Designing a minibinder against a Ligilactobacillus capsid protein

Target, the capsid protein from Ligilactobacillus: MDLKDRLADCINNNVDLPVKLYQSYMTNKTSPELRIYDLPSTVIDEDYAGNRTEEFIFEIAMRSNDEELINQTLWNISKYISEYDFNLVSQNGSFSFNKLEVTTFPHIVSADTEGNVVYLFDFKITVDTYKESD

Starting binder: SKREEYKAFLREQIAKLGEAIASEDITAAEALRLVNSIKEKFPEAAKRYPTWIERVEEVAAKGKDNDRLGKVYRRLLANRRQRFQRELAALN

All structures and effects on binding below were computed, so they are plausible predictions rather than measurements.

1. The first mutant combined R55K and R75P. In the starting binder, the first parent, R55 (helix 4) touched target K99 and hydrogen-bonded to the backbone of Y84 and N98, while R75 (helix 5) bonded to target N87 and the F97 backbone. The pair was a large predicted loss for binding and was dropped. No reliable complex emerged. Proline probably disrupted helix 5, though the lysine may have contributed.

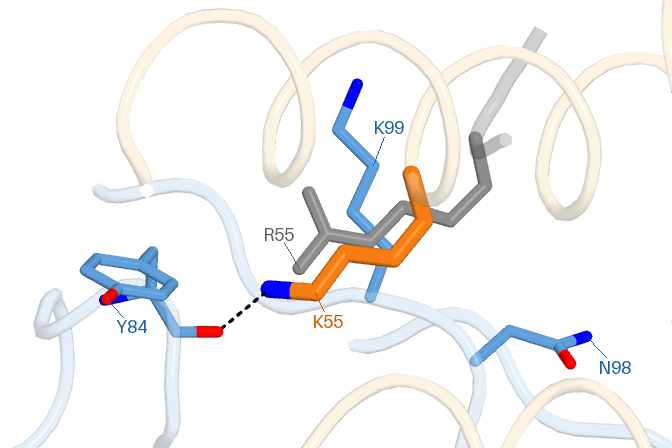
R55K near target Y84, N98 and K99, with the old side chain gray, the new one orange and target residues blue. Here and below, any dashes link polar atoms that lie close in one sampled model; the text follows the consensus of the predictions, so the two can differ.

2. R86H replaced a helix 5 arginine that rested against target Y130. The modelled interaction gained strength over the parent, and this mutant became the new parent. Histidine kept the Y130 contact and added a hydrogen bond to target N51, while binder Q82 also reached Y130. The compact polar ring seemed to suit this spot better than a long, flexible chain.

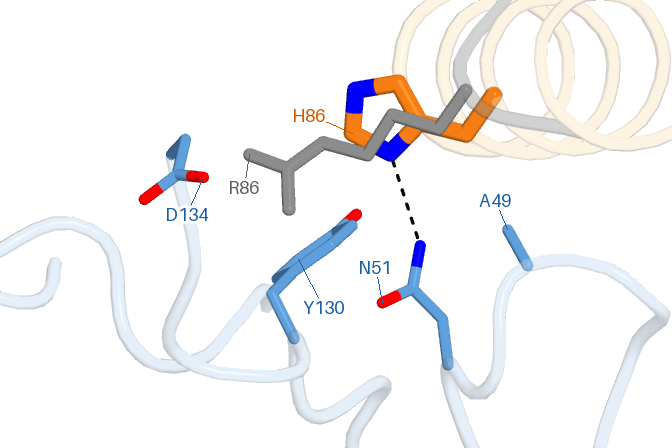
R86H near target A49, N51, Y130 and D134.

3. L69Y and E87N both lay in helix 5. L69 touched target Y84, while E87 sat near the like-charged target D47 and bonded to the Y48 backbone. The prediction was that the pair greatly weakened binding, so the parent stayed. The binder could not be placed with confidence. Losing the glutamate's backbone bond may have outweighed any relief of repulsion, or the tyrosine may have been too bulky.

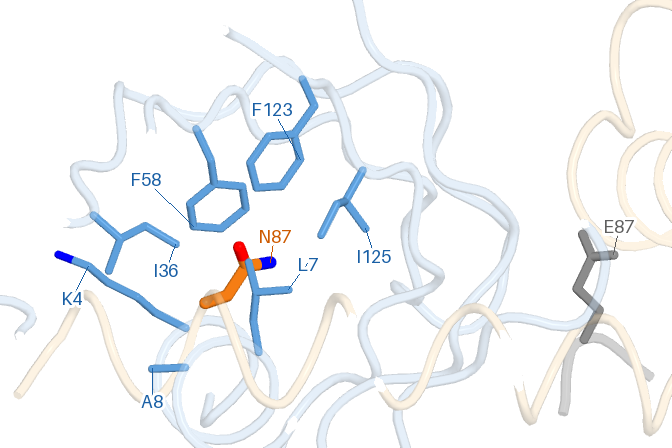
E87N, with the mutant laid onto the parent's pose and target K4, L7, A8, I36, F58, F123 and I125 drawn.

4. T51Y changed a helix 4 threonine touching target T53, and L76I a helix 5 leucine that grazed target N98. Together they were a predicted gain for binding, and both were carried forward. Y51 spread across target I44, T53, N98 and T126, I76 made no lasting contact, and binder R55 gave up its backbone bonds. A broad ring covering the target's strands was the likelier cause, though neither substitution was tested alone.

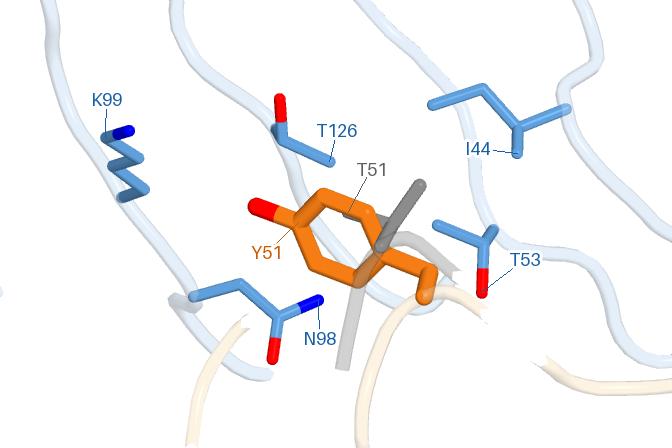
T51Y near target I44, T53, N98, K99 and T126.

5. Y49I altered a loop tyrosine lying against target D47, and Q82E a helix 5 glutamine against target Y130. The computed interaction kept about the strength of the parent, which was retained. I49 lost steady contact, whereas E82 still met Y130. Apparently neither the ring at 49 nor a neutral residue at 82 was essential.

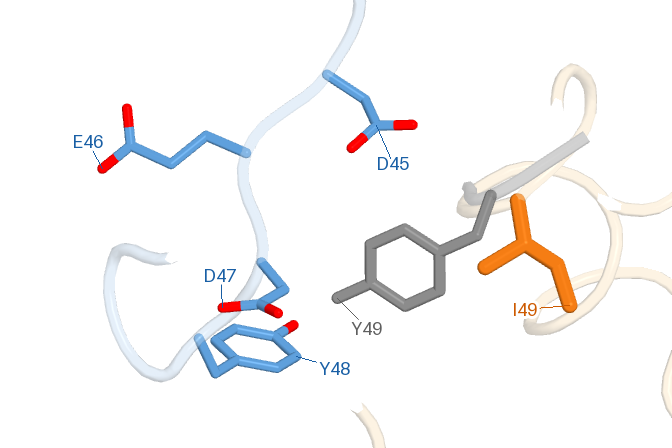
Y49I near target D45, E46, D47 and Y48.

6. R55N was paired with R83H. R55 now lay against target K99, while R83 in helix 5 formed salt bridges with target D45, D47 and D128 and hydrogen bonds with T53 and the N51 backbone. The pair was expected to weaken binding sharply and was discarded. No dependable binding mode was found. Histidine, shorter and mostly neutral, probably could not satisfy the acidic cluster, although R55N may have shared the blame.

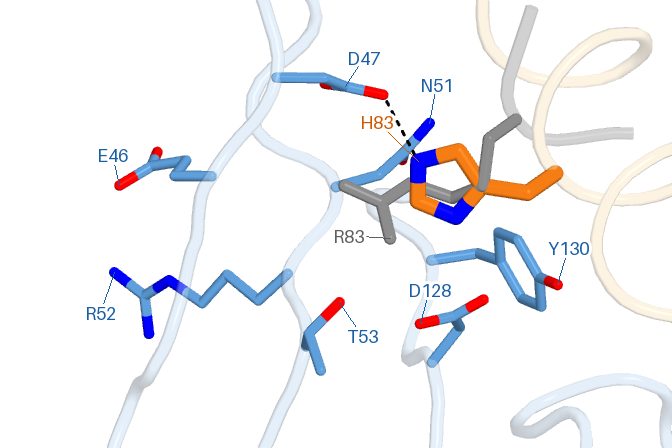
R83H near target D47, N51, R52, T53, D128 and Y130.

7. E24D and F42H changed two binder loop residues, neither in regular contact with the target. They were a computed gain for binding, and both entered the parent. The new residues also stayed off the target, and binder R68 and L69 loosened their hold on target D85 and Y84, respectively. The contacts did not explain the improvement.

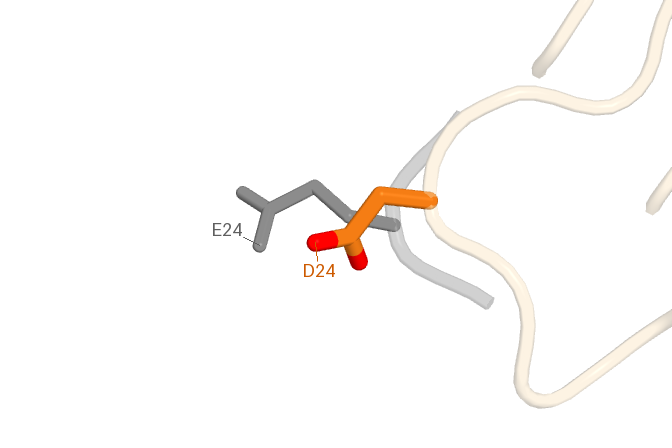
E24D, with no target residue close enough to be drawn.

8. Y51F removed the hydroxyl from the ring covering target I44, T53, N98 and T126, and Q82K replaced the glutamine beside target Y130. The predicted interaction roughly matched that of the parent, so neither was kept. Both new residues retained the old partners, suggesting that the ring mattered more than the hydroxyl at 51 and that position 82 accepted either charge.

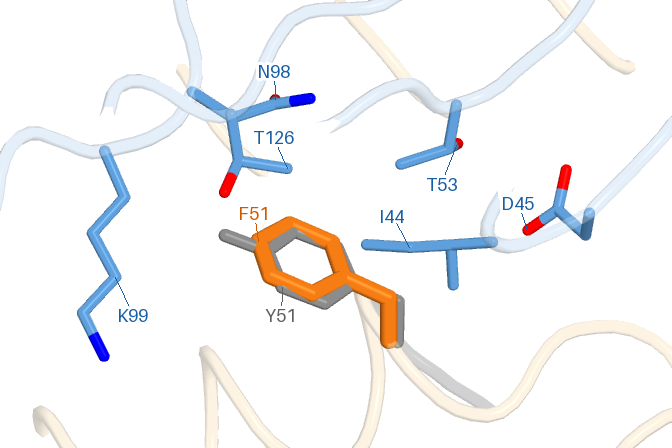
Y51F near target I44, T53, N98 and T126.

9. R55Q and R80N removed two arginines, the first beside the positive target K99, the second in helix 5, brushing target D45 and T53. The pair was predicted to weaken binding greatly and was rejected. Q55 bonded to the backbone of target N98, N80 made no stable contact, and binder R83 lost its hold on target R52. That disturbance might have mattered, but the contacts gave no clear reason for so large a loss.

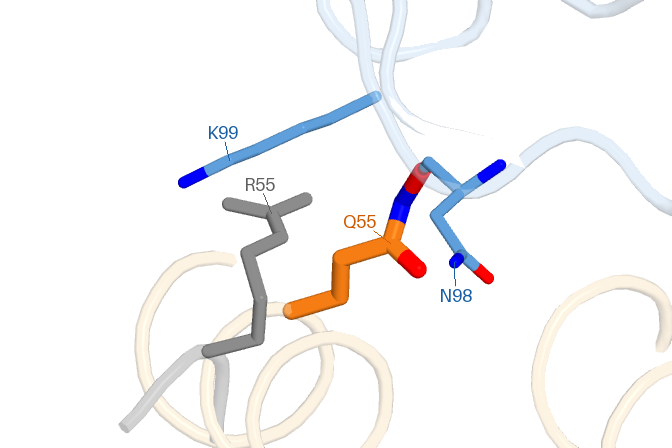
R55Q near target N98 and K99.

10. Y6F changed a helix 1 tyrosine that leaned on target Y48. This single substitution was a large modelled loss for binding, and tyrosine stayed. The complex became too uncertain to read. The hydroxyl may have helped to hold the binder's own helices in position, but its contact with the target did not account for the effect.

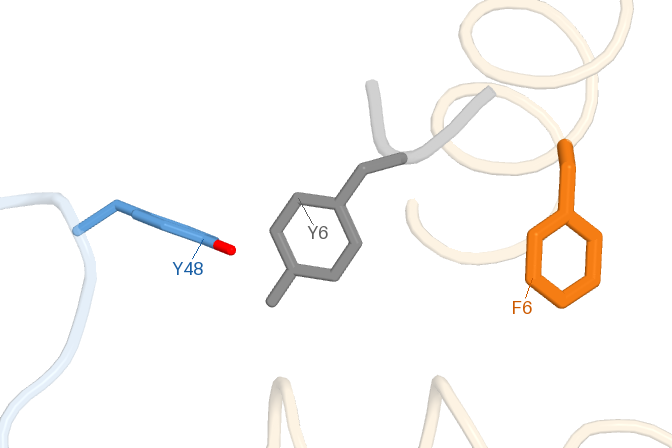
Y6F, with the mutant laid onto the parent's pose and target Y48 drawn.

11. R75E and R83D reversed two charges in helix 5. R75 lay against target F97, and R83 bridged target D45, D47 and D128. The computed interaction lost much of its strength against the parent, which stood. No trustworthy placement resulted. An aspartate facing other aspartates would probably be repelled, although its effect could not be separated from that of R75E.

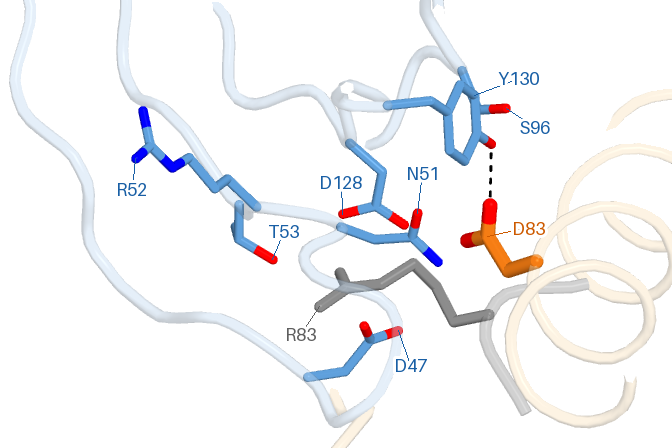
R83D near target D47, N51, R52, T53, D128 and Y130.

12. L69N replaced a helix 5 leucine that by now only skimmed target Y84. The expectation was that it left binding about unchanged, and it was not adopted. Asparagine hydrogen-bonded to Y84. At a presumably exposed edge, such a bond may merely have replaced one to water.

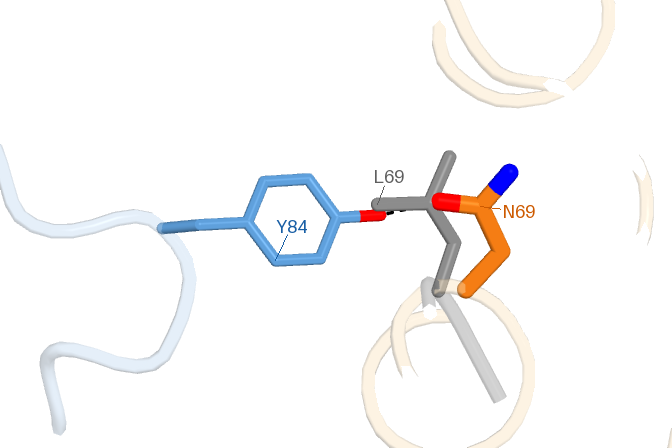
L69N near target Y84.

13. R55Y and R75Y put aromatic rings in place of the arginines touching target K99 and F97, respectively. They were a heavy predicted loss for binding and were set aside. The binder's position was unresolved. Rigid rings may have fitted poorly, or the positive charges may have been needed against this generally acidic target.

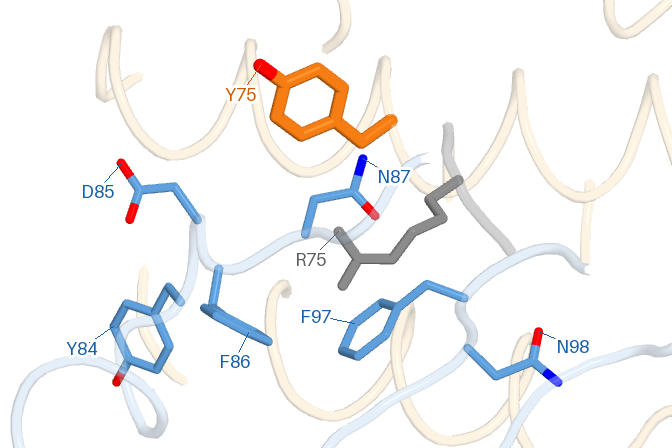
R75Y near target Y84, D85, F86, N87, F97 and N98.

14. A90Q enlarged an alanine near the end of helix 5 that sat against target A49. The modelled interaction fell far below the parent in strength, so alanine was retained. No convincing complex formed. The helix probably approached the target loop too closely here to leave room for glutamine.

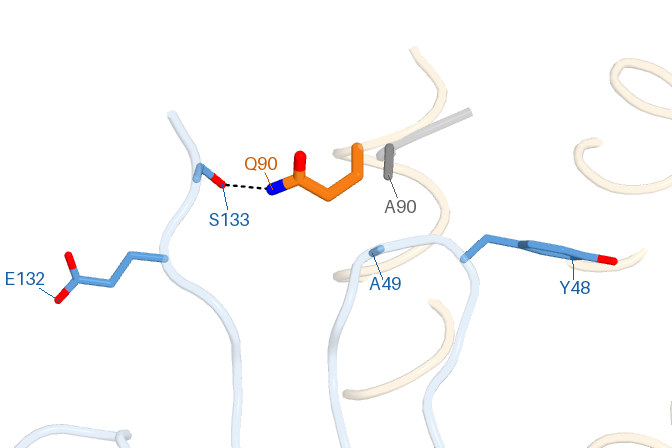
A90Q near target Y48, A49, E132 and S133.

15. R75Q and N79R lay one turn apart in helix 5. R75 touched target F97, and N79 hydrogen-bonded to target N98 and the F97 backbone. The prediction was that they weakened binding severely, and neither was kept. No bound arrangement could be trusted. Arginine may have been too long to reproduce the asparagine's bonds, and removing R75 may have added to the cost.

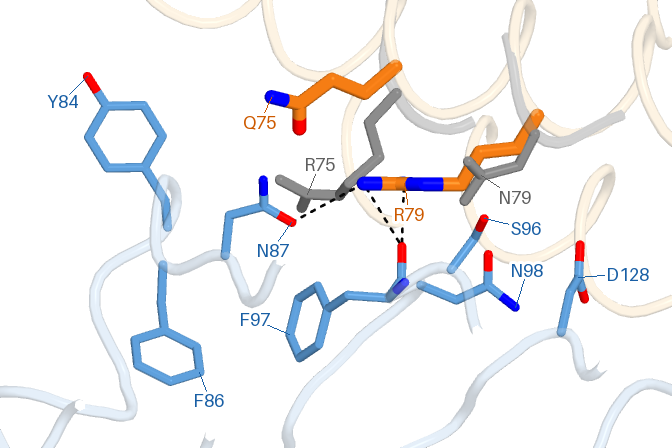
N79R and R75Q near target N87, S96, F97, N98 and D128.

16. Y49R and Y51R replaced the tyrosine on target D45 and D47 and the one on target I44, T53, N98 and T126. The pair was a large computed loss for binding, leaving the parent in place. R49 found no steady partner despite the nearby acids. R51 formed a salt bridge with target E55 but left N98, and binder N79 lost its own bond to N98. The new charge pair apparently could not make up for the aromatic packing.

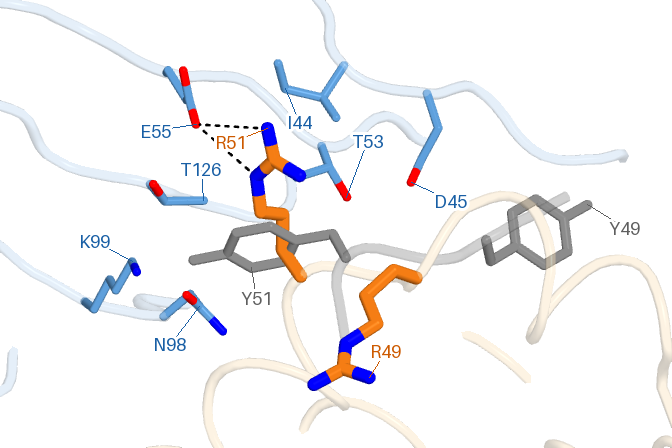
Y51R and Y49R near target I44, D45, T53, E55, N98 and T126.

17. N79F replaced the helix 5 asparagine bonded to target N98 and the F97 backbone. The predicted interaction lost a great deal of strength against the parent, and the substitution was dropped. F79 rested on target S96 instead, while binder Y51 and R75 lost contact with target T53 and F97, respectively. The ring could not supply the amide's hydrogen bonds, and its bulk probably shifted neighbouring contacts.

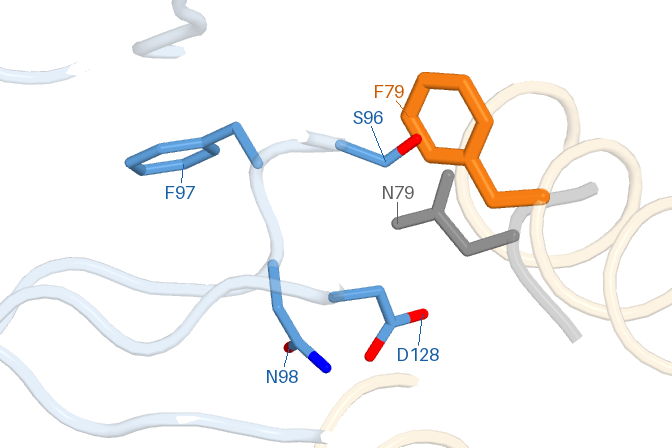
N79F near target S96, F97, N98 and D128.

The best design overall was mutant 7, carrying E24D, F42H, T51Y, L76I and R86H. It was predicted to bind far better than the starting binder, through a confidently modelled interface.

Final binder: SKREEYKAFLREQIAKLGEAIASDDITAAEALRLVNSIKEKHPEAAKRYPYWIERVEEVAAKGKDNDRLGKVYRRILANRRQRFQHELAALN

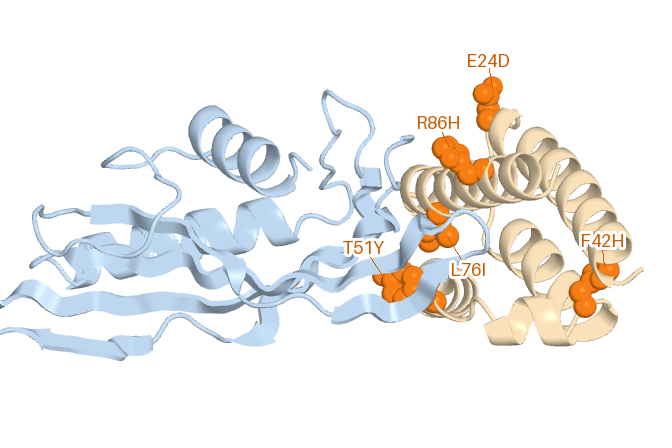
The whole final complex, with the target pale blue, the binder pale orange and the side chains that differ from the start as orange spheres.

The predictions favored an interface carried mainly by binder helix 5. It placed arginine at 83 among target D45, D47 and D128, a small hydrogen-bonding asparagine at 79 beside target F97 and N98, histidine at 86 against target N51 and Y130, and alanine at 90 against target A49. From helix 4, an aromatic ring at 51, either tyrosine or phenylalanine, covered the target's strands, and E58 paired with target K99. Binder Y6, R48, E87 and L91 gathered around target Y48, with tyrosine strongly preferred to phenylalanine at 6. Binder D24 and H42 helped as a pair, for no evident reason.

The predictions disfavored bulk at binder positions 79 and 90, and arginines in place of both Y49 and Y51. Every mutant that replaced binder R55, R75, R80, R83 or E87 also fared far worse, so these were best preserved, although none was changed alone. The freedom lay in position 82, which took either charge, and in isoleucine at 49 or asparagine at 69, none of which brought a predicted gain.